Substitutions in a minibinder against RuvC

The target is the bacterial crossover junction endodeoxyribonuclease RuvC.

Target sequence: MSSARWLRKSFSRSREKNNDPRPEMIILGIDPGLTTTGFGGIRCVHTTPSLITCGSIKTSPREHISRRLFQIHTDINTVINSLRPDLIAVEKAFSLVRYPRAGILLGGVLGIIYLSVFNQNVPMIELTPKEIKNALAGYGGAGKLQIKSAIKRALGVTNIHSSHASDALAVALTAFYRERGRRNR

Starting binder sequence: SLSEKDRRKALEVNVPVVFARTRRAMAFGGMSREDAVKHVLENVDFDMTEEQKEALEERLDELERRE

A model of the two together, with the target as the first chain:
């Protein structure tokens, strides 16, 4: 059974009212991780994204897994409730064949995030690392420096303090570029 | 302006996040309010403006009043 993809399509053409074009859209990007989960919120007006906020949710490997997941769940729900995004984009994790226990634990984090998004009734999309690289750098083999430069250029910022926050912003920007392409049709 | 809108929205996101973390540090970590605020602010990886720090303190004040 495919993952719960409750309907990104329900947002296409939702702007059928002609007198008040929707001037802005808020997108939340999430980079899942048990030790560090990144988040990045952007405001998009026409073709111009701007940074609202970004950061990370850190958990201690010294804490029991249930406390770590509770912390991620609580912080993610706080971000969603406060930011009130129109769309959430999550980086799709791929199993790490070399580290299967890490893959299982990351699955738990993804489960918490998917459930949180569903419970808050916000549309969600999943993006692969290759899709993100293609969108930001024009090809799927782009290096980290190229991606970071693209983020800084698109958002007009000079520094992003956390690599996980940067990755989450990359996810959000990719979602924006895909959404912009849909709306221009 | 978009910059002012973005600054206010950032405040609306950052403060609740730090507030929730501060409450957890107090409730589950056994920290005093002063120690919890210091700990949480030292461990954020986003810029907290003075306006945002003041808003955090106001929310903590409201919590302590138990209205």
């Amino acid at each position: 059974m495919s993952s719960a993809r409750w309907l990104r399509k329900s947002f296409s053409r939702s702007r059928e009212k002609n007198n008040d074009p929707r001037p802005e859209m808020i997108i939340l990007g999430i980079d899942p991780g048990l030790t560090t989960t990144g988040f990045g919120g952007i405001r998009c007006v026409h073709t111009t994204p701007s940074l609202i906020t970004c950061g990370s949710i850190k958990t201690s490997p010294r804490e029991h897994i249930s406390r770590r997941l509770f912390q991620i769940h609580t912080d993610i729900n706080t971000v969603i409730n406060s930011l009130r995004p129109d769309l959430i984009a999550v980086e799709k994790a791929f199993s790490l064949v070399r580290y299967p226990r890490a893959g299982i634990l990351l699955g738990g984090v993804l489960g918490i995030i998917y459930l949180s998004v569903f419970n808050q009734n916000v549309p969600m999309i999943e993006l692969t690392p290759k899709e993100i690289k293609n969108a930001l750098a024009g090809y799927g083999g782009a290096g980290k420096l190229q991606i970071k430069s693209a983020i800084k250029r698109a958002l007009g910022v000079t520094n992003i303090h956390s690599s996980h926050a940067s990755d989450a912003l990359a996810v959000a920007l990719t979602a924006f570029y895909r959404e912009r392409g849909r709306r221009n049709r | 302006s978009l910059s002012e809108k973005d600054r206010r929205k950032a405040l609306e996101v950052n403060v609740p996040v730090v507030f929730a973390r501060t409450r957890r540090a107090m409730a589950f970590g056994g920290m005093s309010r002063e120690d919890a605020v210091k700990h949480v602010l030292e461990n954020v990886d986003f810029d907290m403006t003075e306006e945002q720090k003041e808003a955090l303190e106001e929310r903590l004040d409201e919590l302590e009043r138990r209205e």

All structures and binding outcomes here come from computed models of the complex, not from measurements.

1. P16A replaces a proline in the binder's first helix that grazes target Thr78 and Ser82. In the predictions, it appears to boost binding greatly. Ala16 keeps those light contacts, and binder Lys9 gains a hydrogen bond to the target's Ser82 backbone. Proline disrupts helices, so the benefit probably comes from a more regular binding helix. This variant becomes the baseline.

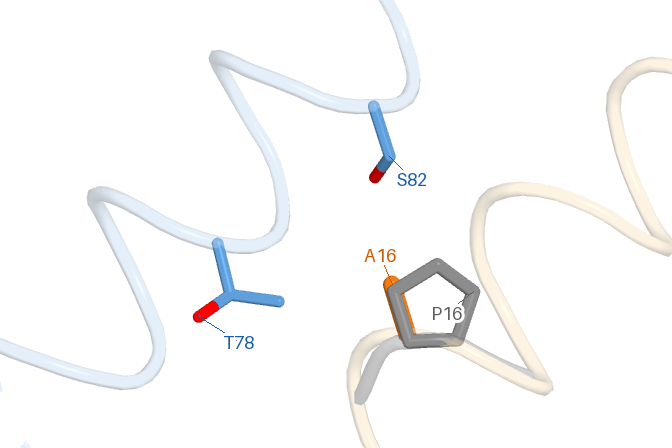
P16A beside target Thr78 and Ser82, with the old side chain gray, the new one orange and target residues blue. The close-ups each come from a single predicted structure, whose polar contacts are dashed; the text follows the consensus of the predictions, so the two can differ.

2. E12Y changes a first-helix glutamate that lightly touches target Ser82. The variant's predicted engagement fades sharply. Tyr12 rests against Ser82, but binder Lys9 loses its hydrogen bond to that residue's backbone. The ring may crowd this spot, or the lost charge may matter.

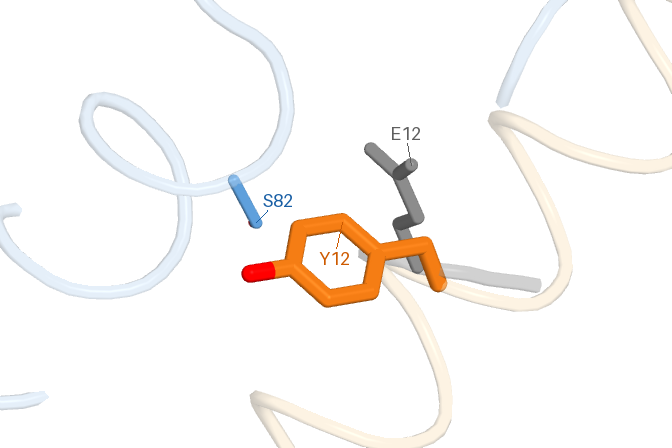
E12Y beside target Ser82.

3. D45I alters a binder loop aspartate that lies against target Gly55 and Ser56 and hydrogen-bonds to Ser56 and Ser162. The resulting binder is predicted to engage less tightly than the baseline. Ile45 reaches target Phe39 instead, and neighboring contacts rearrange, apparently without making up for the hydrogen bonds that isoleucine cannot form.

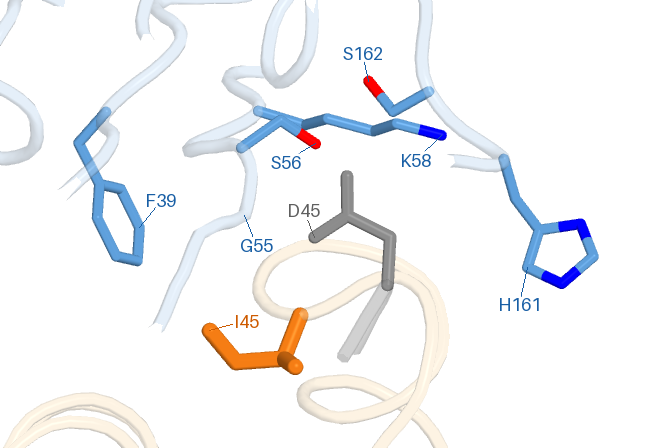
D45I with target Phe39, Gly55, Ser56 and Ser162.

4. V13A trims a first-helix valine nestled against target Thr53, Ser82 and Leu83. It is worth a look because it severely impairs predicted binding. The binder cannot be placed reliably, so its new contacts are unknown. Alanine presumably leaves a gap where valine supplies hydrophobic bulk.

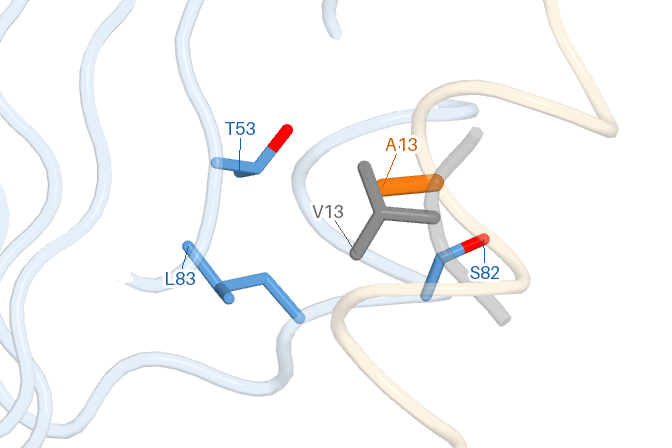
V13A with target Thr53, Ser82 and Leu83.

5. A16S adds a hydroxyl to the alanine that brushes target Thr78 and Ser82. This variant is a weaker predicted binder than the baseline. Ser16 hydrogen-bonds to target Ser82, but binder Lys9 loses its bond there, as does binder Asp6 with target Ser50. Serine's lower helix propensity may also contribute.

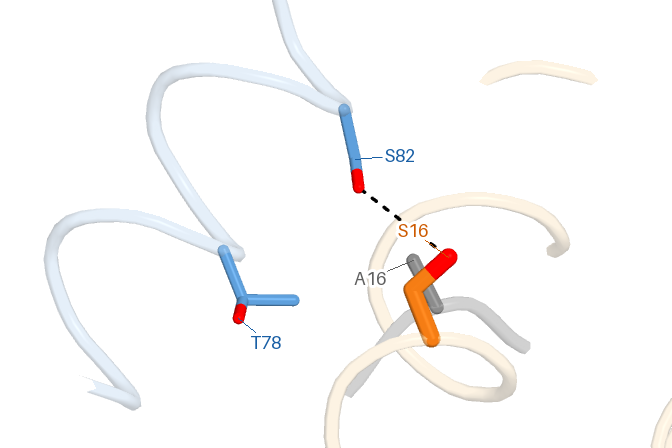
A16S beside target Thr78 and Ser82.

6. D6Q/R21Q neutralizes two first-helix residues: Asp6, which forms a salt bridge with target Arg43 and a hydrogen bond with Ser50, and Arg21, which pairs with target Asp75 and bonds to the Ser56 backbone. As modeled, the pair appears to compromise binding badly. The glutamines hydrogen-bond to target Ser50 and Asp75, but the salt bridges vanish, along with binder Lys5's bridge to target Glu24. Lost charge pairing is a plausible cause, though neither substitution is tested alone.

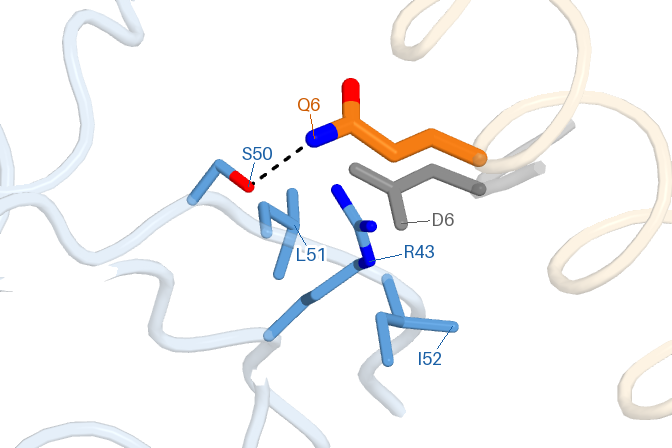
D6Q with target Arg43, Ser50, Leu51 and Ile52.

7. R24L replaces a first-helix arginine that leans on target Phe70 and forms a salt bridge with Asp75. Modeled engagement drops steeply. Leu24 still meets Phe70 but cannot pair with Asp75, suggesting that hydrophobic contact is no substitute for positive charge here.

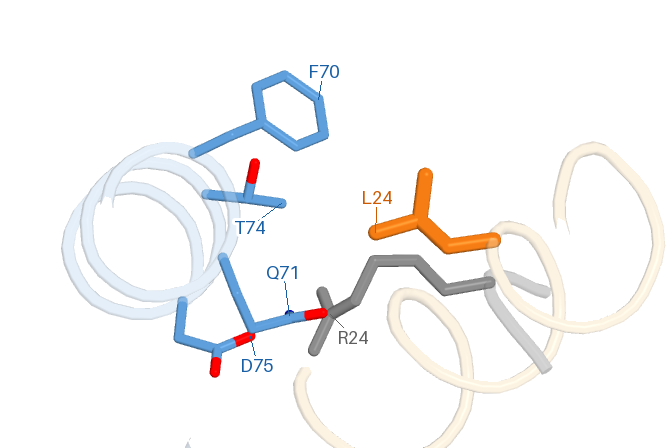
R24L with target Phe70, Gln71, Thr74 and Asp75.

8. D45N puts an amide in place of the loop carboxylate that bonds to target Ser56 and Ser162. This binder is expected to engage far less tightly than the baseline. Asn45 still bonds to Ser56 but loses the hydrogen bonds to its backbone and to Ser162. Since isoleucine also does worse, the site seems to favor the carboxylate itself, though the contacts do not explain why asparagine costs more.

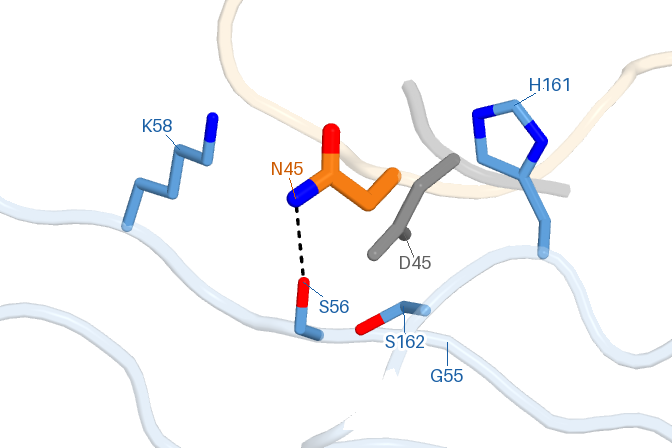
D45N with target Gly55, Ser56 and Ser162.

9. E12D/N14H changes first-helix Glu12, which skims target Ser82, and Asn14, which hydrogen-bonds to target Thr53. The pair deserves attention because it greatly impairs computed binding. Both new residues keep those contacts, yet binder Lys9 loses its packing against target Ile52 and Leu83 and its bond to Ser82. Aspartate's poorer helix propensity or histidine's bulk could be responsible.

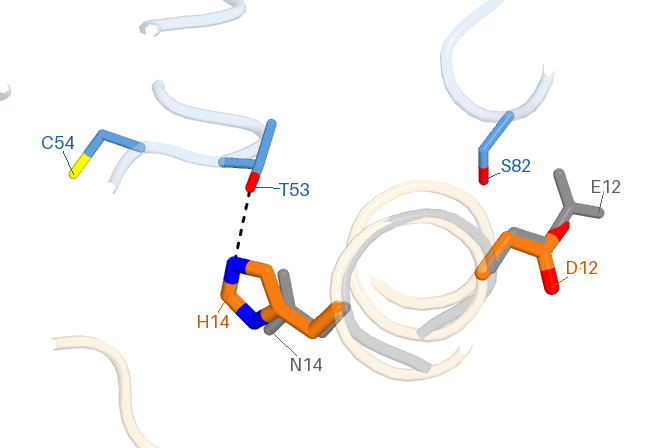
E12D/N14H with target Thr53, Cys54 and Ser82.

10. K5R/D6N sits early in the first helix, where Lys5 pairs with target Glu24 near the like-charged Arg43, and Asp6 engages target Arg43 and Ser50. This variant is a stronger predicted binder than the baseline. Arg5 keeps the Glu24 salt bridge, Asn6 hydrogen-bonds to Arg43 and Ser50, and binder Leu2 settles against Arg43. These contacts may offset the lost Asp6 salt bridge, but neither substitution can take sole credit. Both join P16A in the baseline.

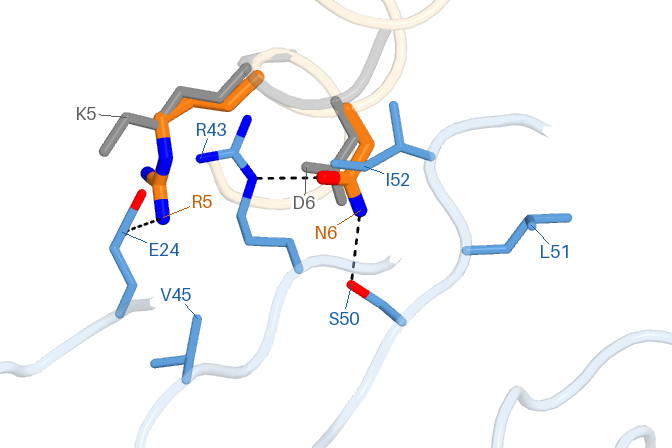
K5R/D6N with target Glu24, Arg43 and Ser50.

11. K9T shortens a first-helix lysine that lies along target Ile52 and Leu83 and bonds to the backbone of Ser82 and Leu83. In the predictions, it appears neutral. Thr9 retains the Ile52 contact and hydrogen-bonds to target Arg43, while the binder's loop gains contacts with target Phe39 and His161. The trade seems even, and the baseline keeps lysine.

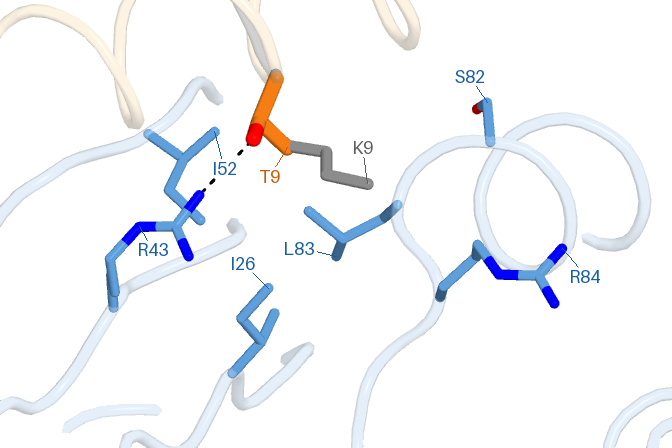
K9T with target Arg43, Ile52, Ser82 and Leu83.

12. A10V/R21Q enlarges a first-helix alanine against target Ile52 and replaces the arginine that reaches target Ser56 and Asp75. Predicted engagement falls a long way. Val10 still meets Ile52, but Gln21 only grazes the arginine's former partners. Both variants containing R21Q fare badly, which points to the lost salt bridge without isolating it.

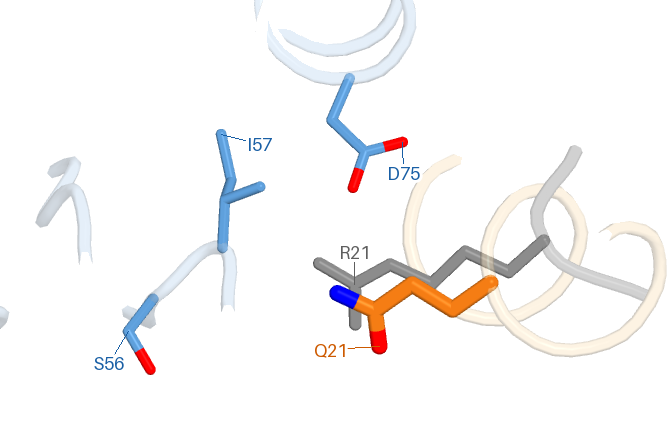
R21Q with target Ser56, Ile57 and Asp75.

13. A16L enlarges the alanine in light contact with target Thr78 and Ser82. The binder bearing it is modeled as engaging less tightly than the baseline. Leu16 makes no closer contact, while binder Arg21 loses its bond to the target's Ser56 backbone. The extra bulk may nudge the helix without adding useful packing.

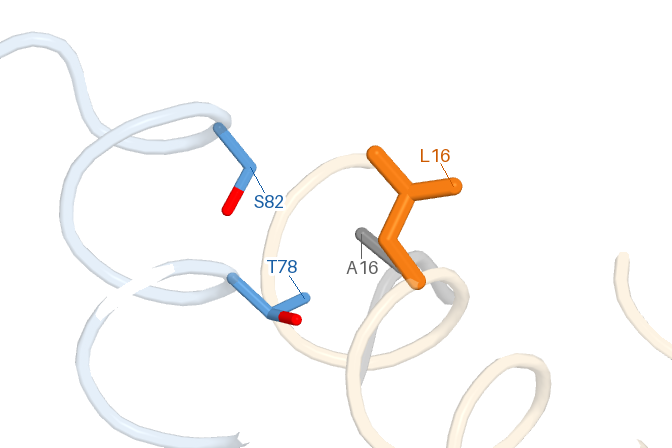
A16L beside target Thr78 and Ser82.

14. L2A trims a leucine near the binder's N-terminus that rests on target Arg43. It is worth noting because it leaves predicted binding about unchanged. Ala2 only brushes target Arg43 and Val45, and binder Asn6 gains a hydrogen bond to the target's Leu51 backbone. The leucine seems dispensable, though the baseline retains it.

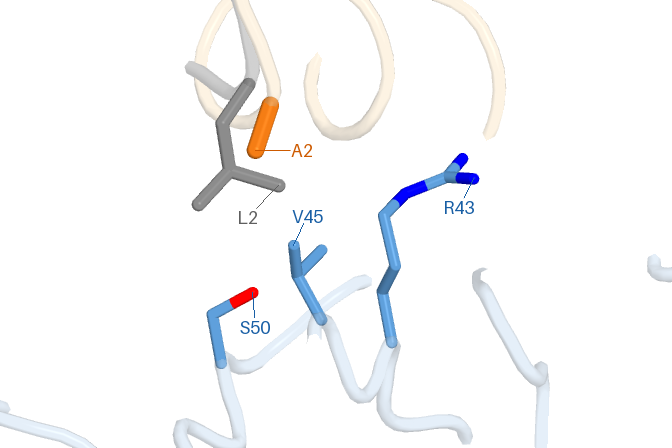
L2A with target Arg43, Val45 and Ser50.

15. R24K exchanges an arginine paired with target Asp75 for lysine. This variant is a weaker predicted binder than the baseline. Lys24 keeps the salt bridge and adds a hydrogen bond to target Thr74, but binder Arg21 no longer sits as closely against Asp75. Arginine's reach and flat guanidinium group may matter alongside its charge.

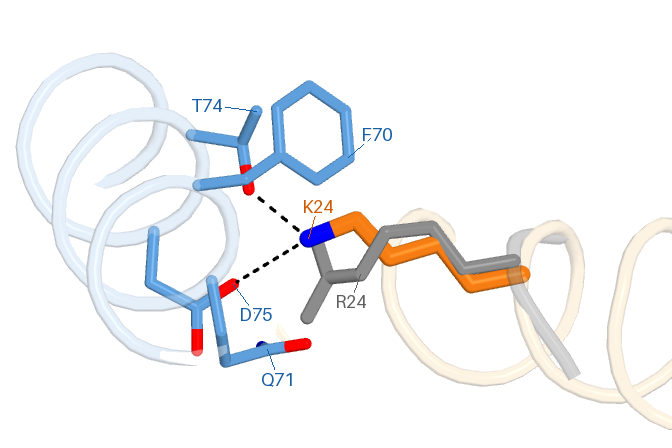
R24K with target Phe70, Gln71, Thr74 and Asp75.

16. K9R/A20I changes the lysine contacting target Ile52, Ser82 and Leu83, plus a first-helix alanine that skims target Thr78. As modeled, the pair appears to compromise binding. Ile20 meets target Thr74, while Arg9 keeps much of the lysine's contact but comes close to target Arg43 and Arg84. Charge repulsion is plausible, although the isoleucine could also contribute.

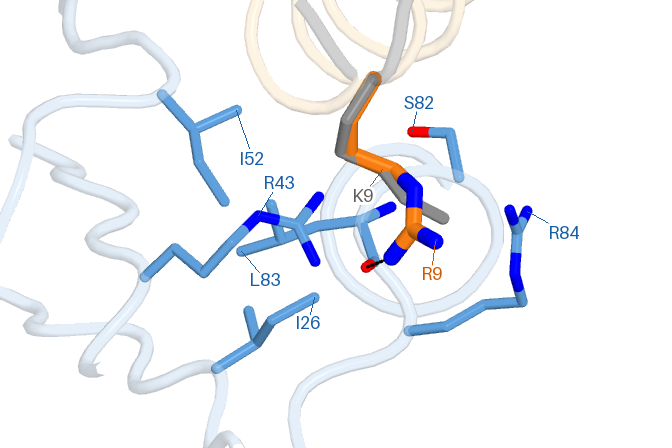
K9R with target Arg43, Ile52, Leu83 and Arg84.

The best design overall is K5R/D6N/P16A, which is predicted to bind far more strongly than the starting binder.

Final sequence: SLSERNRRKALEVNVAVVFARTRRAMAFGGMSREDAVKHVLENVDFDMTEEQKEALEERLDELERRE

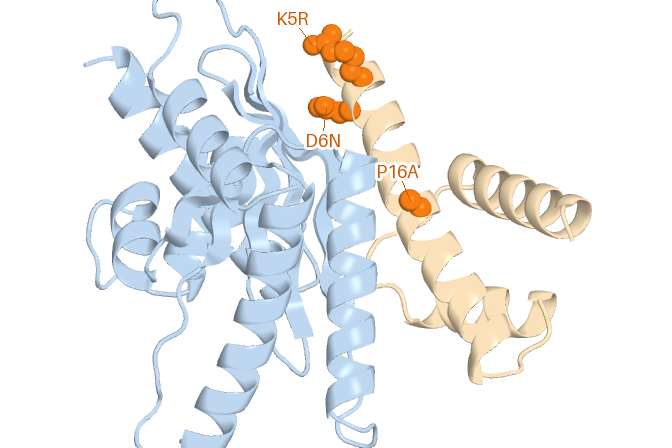
The final complex, with the target pale blue, the binder pale orange and the K5R/D6N/P16A side chains as orange spheres.

The predictions favor a binder with a regular first helix carrying most of the interface. Binder position 16 does best with small, helix-friendly alanine, ahead of proline, serine and leucine. Val13 supplies hydrophobic bulk against target Thr53, Ser82 and Leu83. Target Asp75 favors arginine at binder position 24 and probably at 21, while target Ser56 and Ser162 favor aspartate at loop position 45. Near target Glu24 and Arg43, the preferred binder pair is positively charged Arg5 with neutral, hydrogen-bonding Asn6.

There is some freedom at binder positions 2 and 9, which tolerate alanine and threonine respectively. The predictions argue against shrinking Val13, placing tyrosine at 12 or removing the charge at 24 or 45. On the less certain evidence of paired substitutions, they also disfavor glutamine at 21 and arginine at 9, beside the target's own arginines.